Nanobody binding to the putative nuclease HARBI1

Target, HARBI1 from Strongyloidea (possibly a single domain): MVGAIDGTHVKIIAPRESEDSYVSRKGYHSINVGAIADLDTKFLWISVAFPGKALDSRVFRSNVLYRDFSAGRKQGVLLGDSAYRLENFLLKPYLGDRMTEPQRRFTEALQRGRVCVGRAFEALKRQFLSLHTELQYDPESAAKIINAAVCLRNLCIATSERVH

Starting nanobody: EVQLQESGGGLVQAGGSLRLSCAASGRTFLLLTTGWFRQAPGKEREFVAEIFPPVDATYYADSVKGRFTISRDNAKNTVYLQMNSLKPEDTAVYYCAARLIVNLDVYYWGQGTQVTVSS

This is the structural model for those sequences.
Amino acid sequence: MVGAIDGTHVKIIAPRESEDSYVSRKGYHSINVGAIADLDTKFLWISVAFPGKALDSRVFRSNVLYRDFSAGRKQGVLLGDSAYRLENFLLKPYLGDRMTEPQRRFTEALQRGRVCVGRAFEALKRQFLSLHTELQYDPESAAKIINAAVCLRNLCIATSERVH
Amino acid sequence: EVQLQESGGGLVQAGGSLRLSCAASGRTFLLLTTGWFRQAPGKEREFVAEIFPPVDATYYADSVKGRFTISRDNAKNTVYLQMNSLKPEDTAVYYCAARLIVNLDVYYWGQGTQVTVSS
């Protein structure tokens, strides 16, 4: 598996239970949706189980996919941002103004490859506007809606590839 | 541990072409980048080209842009350097170099292959 990993927040109404856990760093209620997208913006993996307070790195490290990569049961390279931990399967950019030329080339390539996950989220939210605005559902129902939207997005991509 | 073996060097006339190969063996699942450096007599080793396969990114020194092409055969764990329009100043020992996921600041080197371009 080769893909970019990131998270996006999908706003929800204030839940009746555990409301504080769903408050994001920006003060609105959300689910922190973790995802991996390939270079064609196809979603390869999605997590909808974590509230908006959870960090992207925790969302990933708590998942069975992380354990499978760590154990060598799954092979591949994930392109992460600086918030993720460096792993034998997860790359992250160098930061600051003191990069060597090899570090700069690596970081440029990584950032170029990571554009795809941002595009995948934008396309998803553009196609399903309620994911951009606010879902009027409890977290369990919202998670089902997000998962269905991602599946439909992937289907749209597959249909377009069939024509071309 | 990863081992790199270069091949394809030799003597060629100016304007000619050569293709270098770098075959990787051992713990090749750790490979992240593979590239080429060269060293002419009395000079420091200089960067030539590098490939970053996860996103098909390639990089070239200005002195070789448009003449050299780096590529990879994933099935063979082999990286190629196609050298066209060769000049006498391209004469050097060419070294394959790799960076591993676990330490991106350190290059692992092959033993080198001689390329000689006659005028």

The target site combines a helical stretch from Pro102 to Gly113, loop residues including Asn88, Leu91 and Tyr94, and strand residues such as Val77 and Leu79. The nanobody approaches with all three of its CDR loops and framework residue Phe47. Numbering is sequential along each chain and follows no antibody scheme.

All structures and binding effects here are model predictions, and experiments might show something different. Every mutation is in the binder, and each variant is built on and compared with the current lead, initially the starting nanobody.

Variant 1. Does the Pro54Ile, Leu104Phe variant gain or lose affinity compared with the current lead? Prediction: It loses a great deal. In the lead, CDR2 Pro54 grazes target Val2, Leu39 and Val77, while CDR3 Leu104 rests against target Tyr94 and Phe106. The variant cannot be placed reliably. Losing proline's rigidity or crowding the aromatics could be responsible, but the two effects cannot be separated.

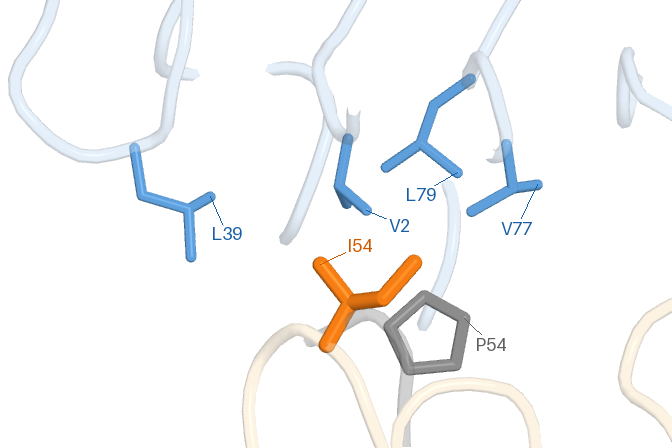
Pro54Ile near target Val2, Leu39, Val77 and Leu79, with the old side chain gray, the new one orange and target residues blue. The close-ups each come from a single predicted structure, whose polar contacts are dashed; the text counts only contacts that most of the models share.

Variant 2. If the current lead acquires Leu32Phe and Ala57Ile, which way does binding move? Prediction: Downward, most likely. In CDR1, Phe32 meets target Leu91 and Phe106 just as leucine does. In CDR2, Ile57 lies against target Ala109 and Arg112, which alanine only brushes, but binder Val55 loses contact with Ala109. This pairing alone does not show which mutation is costly.

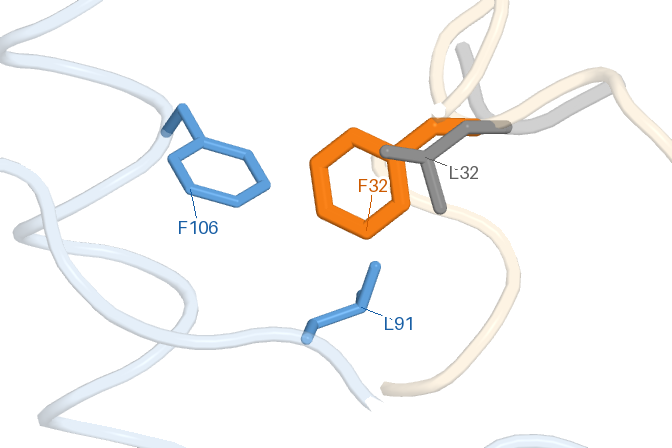
Leu32Phe beside target Leu91 and Phe106.

Variant 3. Do Tyr59Asp, Ile101Tyr and Asp105Phe improve recognition of the target? Prediction: No, recognition worsens sharply, and no dependable pose emerges. In the lead, CDR2 Tyr59 lies along target Arg105 and Glu108 and hydrogen-bonds to the helix backbone. In CDR3, Ile101 contacts target Asn88, and Asp105 hydrogen-bonds to target Tyr94 and Gln103. Size or charge changes at all three positions, so none can be singled out.

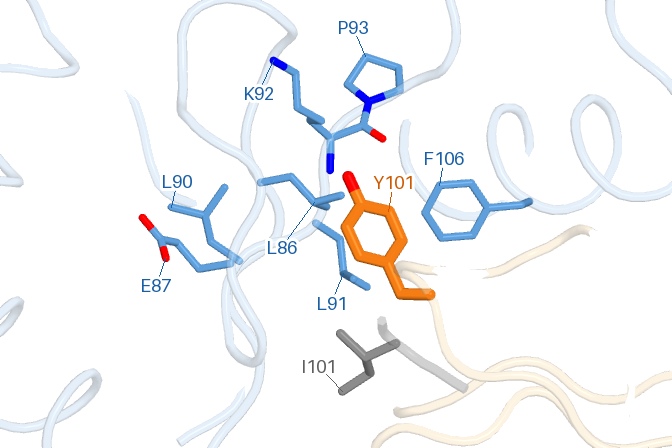
Ile101Tyr overlaid on the earlier design's pose, near target Glu87, Leu90, Leu91 and Phe106.

Variant 4. Where does Leu32Phe alone stand relative to the current lead? Prediction: Behind it. The side chain still contacts target Leu91 and Phe106. Binder Val102 gains contact with target Asn88, while binder Tyr107 comes away from target Pro102. A rigid ring may fit this hydrophobic spot less well than an aliphatic side chain, which could also account for variant 2.

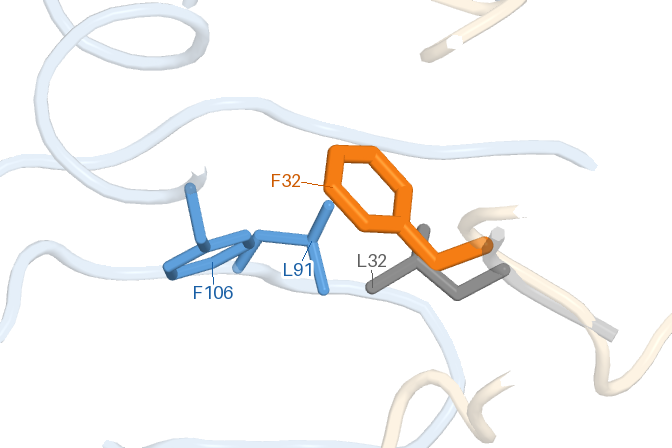
Leu32Phe with target Leu91 and Phe106.

Variant 5. Should the Thr34Met variant bind worse than the current lead? Prediction: No, about the same. Neither threonine nor methionine makes lasting target contact from this CDR1 position, so the longer, less polar side chain seems to have nothing to engage. Thr34 stays.

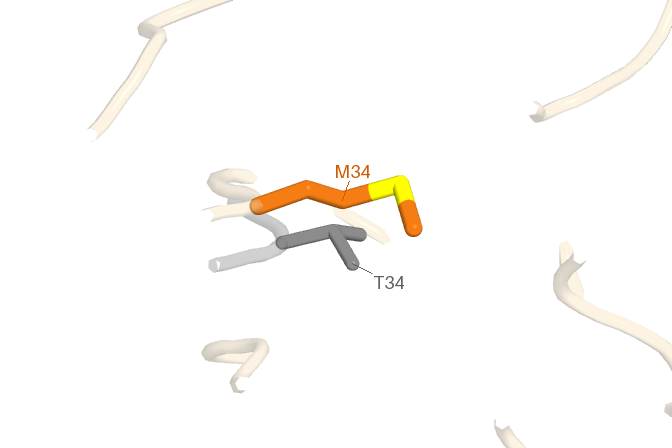
Thr34Met, with no target residue close enough to draw.

Variant 6. Does the Phe29His variant gain or lose affinity compared with the current lead? Prediction: It gains affinity and becomes the current lead. Neither ring at this CDR1 position touches the target consistently, so the contacts do not explain the result. The more polar histidine might influence the loop's shape indirectly.

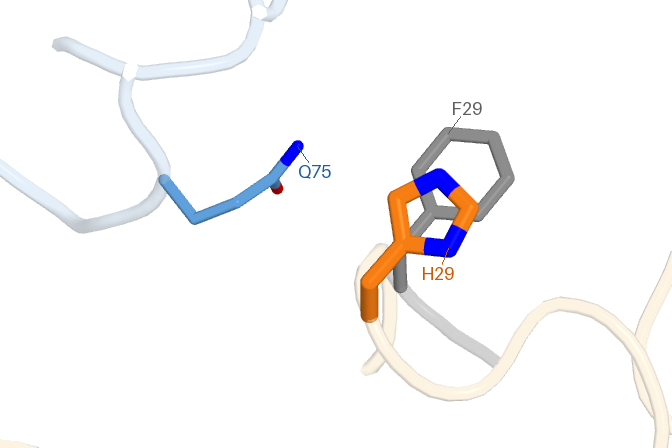
Phe29His near target Gln75.

Variant 7. If the current lead acquires Glu50Pro, Ala57Leu and Tyr59Asp, which way does binding move? Prediction: Far downward, most likely, with no reliable pose. These CDR2 mutations remove Glu50's salt bridge to target Arg105, enlarge the residue next to target Ala109 and Arg112, and take away the ring lying on the helix. Proline could also distort the binder's backbone. Tyr59Asp is shared with variant 3, making it a suspect, though it is never tested alone.

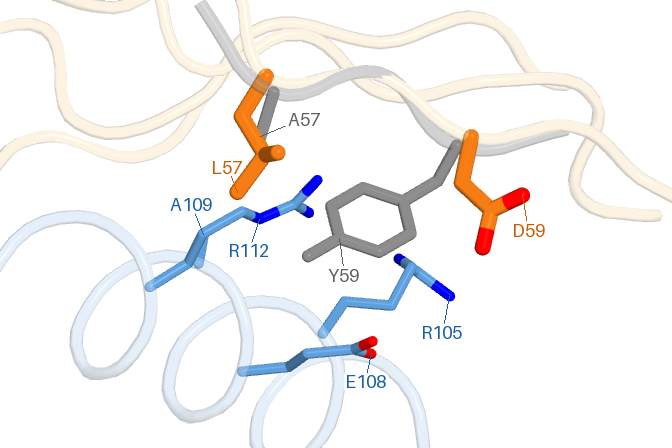
Tyr59Asp and Ala57Leu overlaid on the earlier design's pose, beside target Arg105, Glu108, Ala109 and Arg112.

Variant 8. Do Leu32Ile, Ala57Ile and Tyr59Phe improve recognition of the target? Prediction: Yes, recognition improves, and all three pass into the new lead. Ile32 keeps contact with target Leu91 and Phe106, and Ile57 settles against target Ala109 and Arg112, where alanine hardly reaches. Phe59 gives up tyrosine's hydrogen bonds to the target backbone but still covers Arg105, Glu108 and Ala109. Binder Asp105 also adds packing against target Tyr94. Better nonpolar coverage may outweigh the lost bonds, although the credit belongs to the combination.

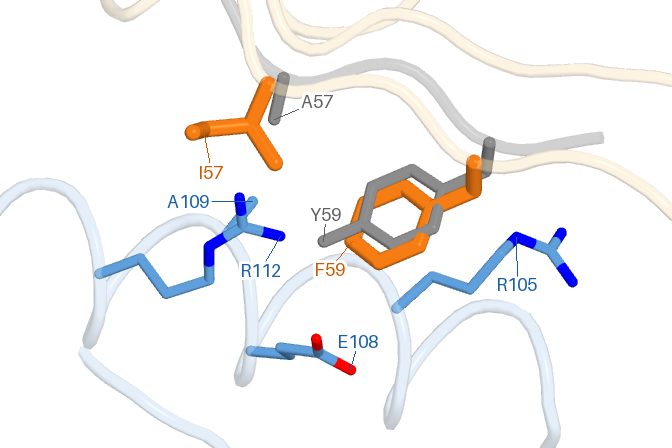
Tyr59Phe and Ala57Ile against target Arg105, Glu108, Ala109 and Arg112.

Variant 9. Where does Thr34Met stand relative to this updated lead? Prediction: Level with it. Binder position 34 again has no persistent target contact with either side chain, and the mutation is not adopted.

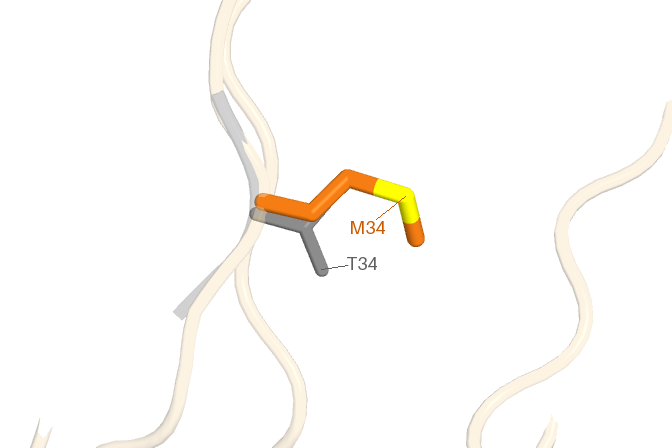
Thr34Met, without any target residue in drawing range.

Variant 10. Should the Thr33Ile, Thr34Met, Val102Arg variant bind worse than the current lead? Prediction: Yes, worse. In CDR1, Ile33 begins to graze target Phe106 and Met34 stays clear. In CDR3, Arg102 only brushes target Asn88, as valine does. Binder Ile32 loses target Leu91 and Phe106, and binder Ile101 loses Asn88. New contacts from binder Leu31, Pro54 and Leu104 to target Val77, Val2 and Tyr94, respectively, apparently fail to compensate.

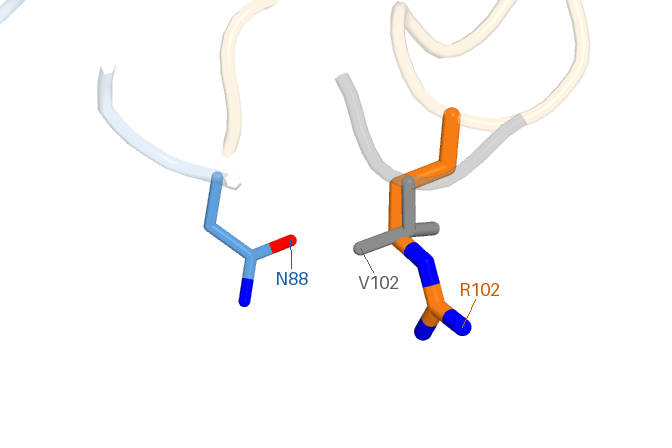
Val102Arg beside target Asn88.

Variant 11. Does the Leu30Ser variant gain or lose affinity compared with the current lead? Prediction: Neither; affinity is conserved. This CDR1 position makes no regular target contact before or after, which may be why a small polar residue serves as well as a hydrophobic one. The lead keeps Leu30.

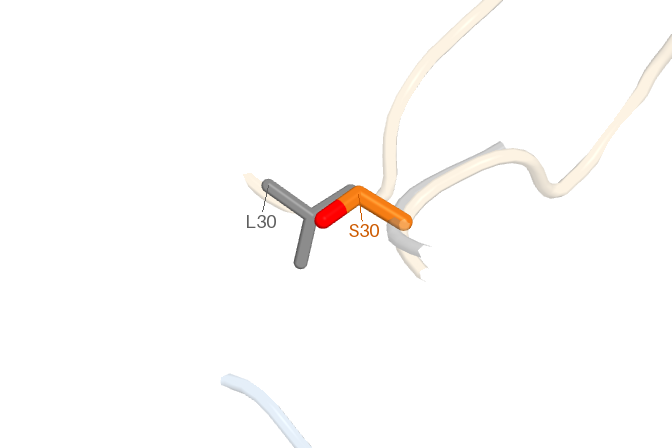
Leu30Ser, with no target residue near enough to show.

Variant 12. If the current lead acquires Pro53Leu and Val102Arg, which way does binding move? Prediction: Upward, most likely, and this becomes the lead. CDR2 position 53 has no sustained target contact with either residue, Arg102 just skims target Asn88, and binder Val55 loses target Gly113. These contacts leave the gain unexplained. Replacing proline might relax CDR2, but neither mutation is tested alone.

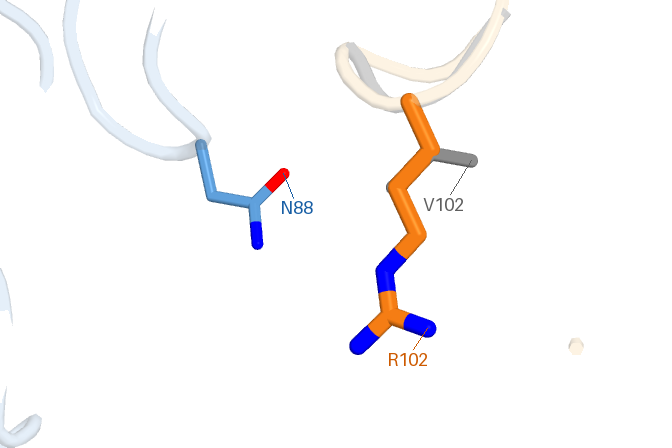
Val102Arg with target Asn88.

Variant 13. Do Leu30Ser, Thr33Ile and Asp105Gly improve recognition of the target? Prediction: No; recognition is essentially unaffected, so the lead stands. Ser30 stays clear, Ile33 takes over contact with target Phe106 from binder Ile32, and Gly105 forfeits the hydrogen bonds to target Tyr94 and Gln103. Target Arg105 loses its hydrogen bond with binder Tyr107, but gains packing from binder Glu50 and no longer has the like-charged binder Arg99 close by. Gains and losses may cancel.

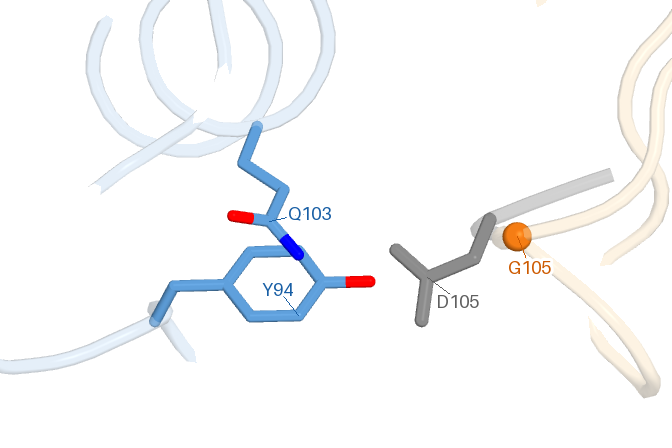
Asp105Gly near target Tyr94 and Gln103.

Variant 14. Where does Arg99Ile stand relative to the current lead? Prediction: Level with it. CDR3 Arg99 rests on target Pro102 and hydrogen-bonds to its backbone, but also brings positive charge near target Arg105. Isoleucine makes no lasting contact, while binder Val55 regains target Gly113. Relief from repulsion may offset the lost bond. Arg99 is retained.

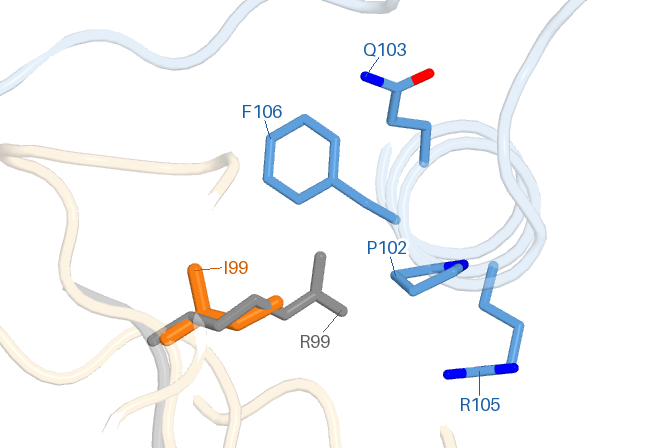
Arg99Ile near target Pro102, Gln103, Arg105 and Phe106.

Variant 15. Should the Leu30Ser, Thr34Met, Asp105Gly variant bind worse than the current lead? Prediction: No, about the same, and the lead is unchanged. Positions 30 and 34 remain out of steady contact. Gly105 loses aspartate's hydrogen bonds and only grazes target Tyr94, while binder Arg102 closes on target Asn88. Those bonds seem to add little overall.

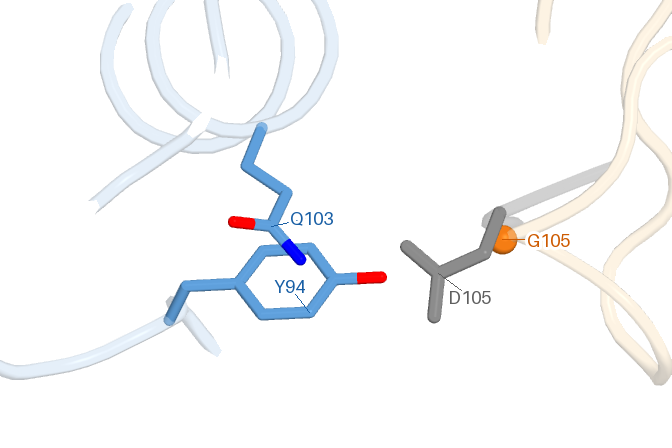
Asp105Gly beside target Tyr94 and Gln103.

Variant 16. Does the Ile32Thr, Phe52Leu, Phe59Asn variant gain or lose affinity compared with the current lead? Prediction: It loses heavily. Ile32 packs against target Val77, Leu91 and Phe106, whereas threonine merely brushes the latter two. CDR2 Phe52 spans target Leu79, Leu91, Phe106, Ala109 and Leu110, but leucine keeps only Phe106 and Ala109. Asn59 grazes target Arg105 and Arg112 in place of the ring's broad contact with the helix. Contacts shift elsewhere too, but the combined loss of hydrophobic surface is the likeliest cause.

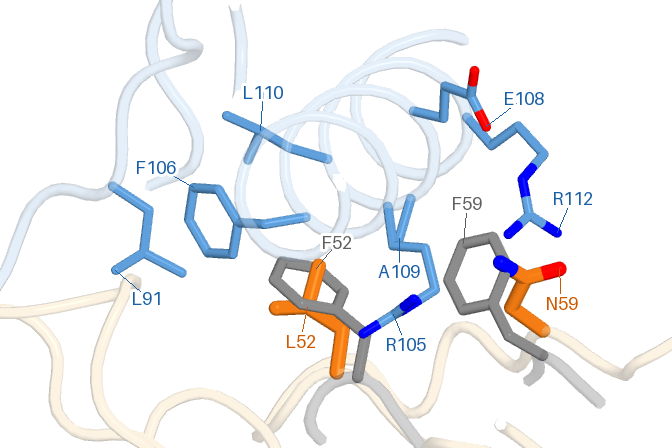
Phe52Leu and Phe59Asn among target Leu91, Arg105, Phe106, Glu108, Ala109, Leu110 and Arg112.

Variant 17. If the current lead acquires only Asp105Gly, which way does binding move? Prediction: Probably nowhere; it stays flat. The hydrogen bonds to target Tyr94 and Gln103 disappear, leaving a faint touch on Tyr94, and binder Val55 picks up target Gly113. Aspartate's bonds may do little more than repay the cost of shedding its surrounding water. The lead keeps Asp105.

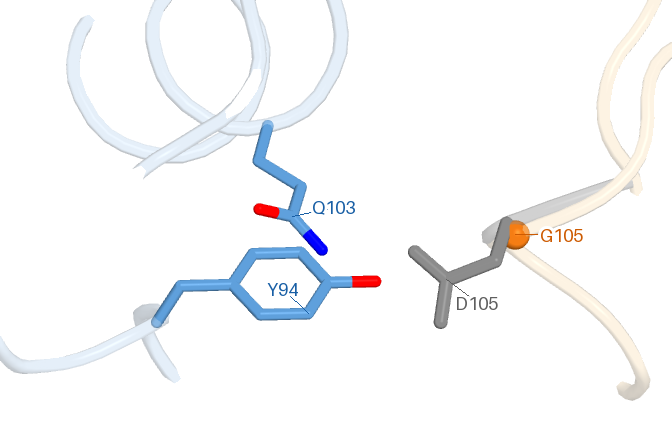
Asp105Gly with target Tyr94 and Gln103.

Variant 18. Do Phe52Asn and Arg99Ile improve recognition of the target? Prediction: No, recognition worsens greatly, and the variant has no trustworthy pose. Arg99Ile alone makes little difference on this same lead, which points to Phe52Asn. A small polar amide is probably a poor substitute for the ring that covers target Leu79, Leu91, Phe106, Ala109 and Leu110.

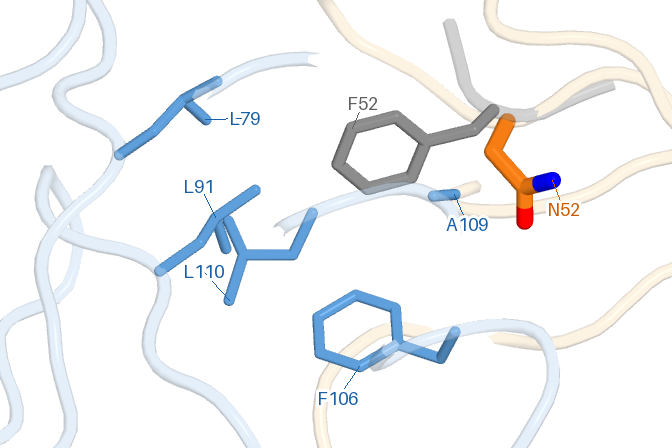
Phe52Asn facing target Leu79, Leu91, Phe106, Ala109 and Leu110.

The best design overall is variant 12, carrying Phe29His, Leu32Ile, Pro53Leu, Ala57Ile, Tyr59Phe and Val102Arg. Its interface is modelled with confidence, and it is predicted to bind far better than the starting nanobody.

Final nanobody: EVQLQESGGGLVQAGGSLRLSCAASGRTHLLITTGWFRQAPGKEREFVAEIFLPVDITFYADSVKGRFTISRDNAKNTVYLQMNSLKPEDTAVYYCAARLIRNLDVYYWGQGTQVTVSS

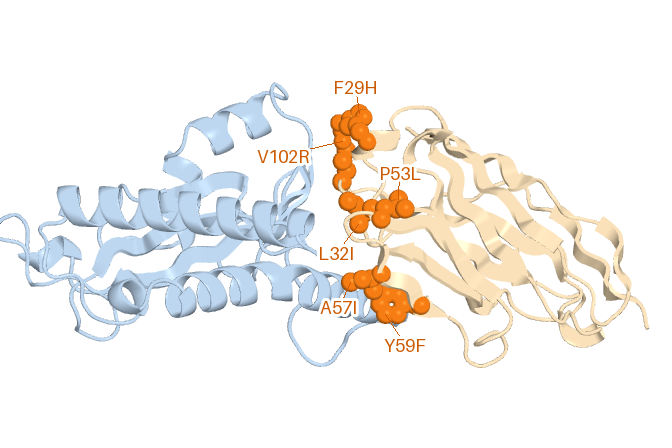
The whole final complex, with the target pale blue, the binder pale orange and side chains that differ from the start shown as orange spheres.

The predictions favor a binder that covers the target's hydrophobic patch around Leu91 and Phe106. Binder Phe52 appears central, supported by an aliphatic residue at 32 and by Ile101 and Leu104. Along the target helix, they favor an aromatic ring at binder position 59, with no apparent need for a hydroxyl, alongside Ile57. Target Arg105 is met by binder Phe47, Glu50 and Tyr107, though their individual contributions are untested. His29 and the Leu53, Arg102 pair are favored for reasons the contacts do not reveal.

Binder positions 30 and 34 tolerate the substitutions tried, and the hydrogen bonds from binder Arg99 or Asp105 can be given up at little predicted cost. The predictions argue against phenylalanine at 32 and, on evidence from combined mutations, against smaller or polar residues at 32, 52 and 59. They also suggest caution over proline at 50 and over pairing Pro54Ile with Leu104Phe.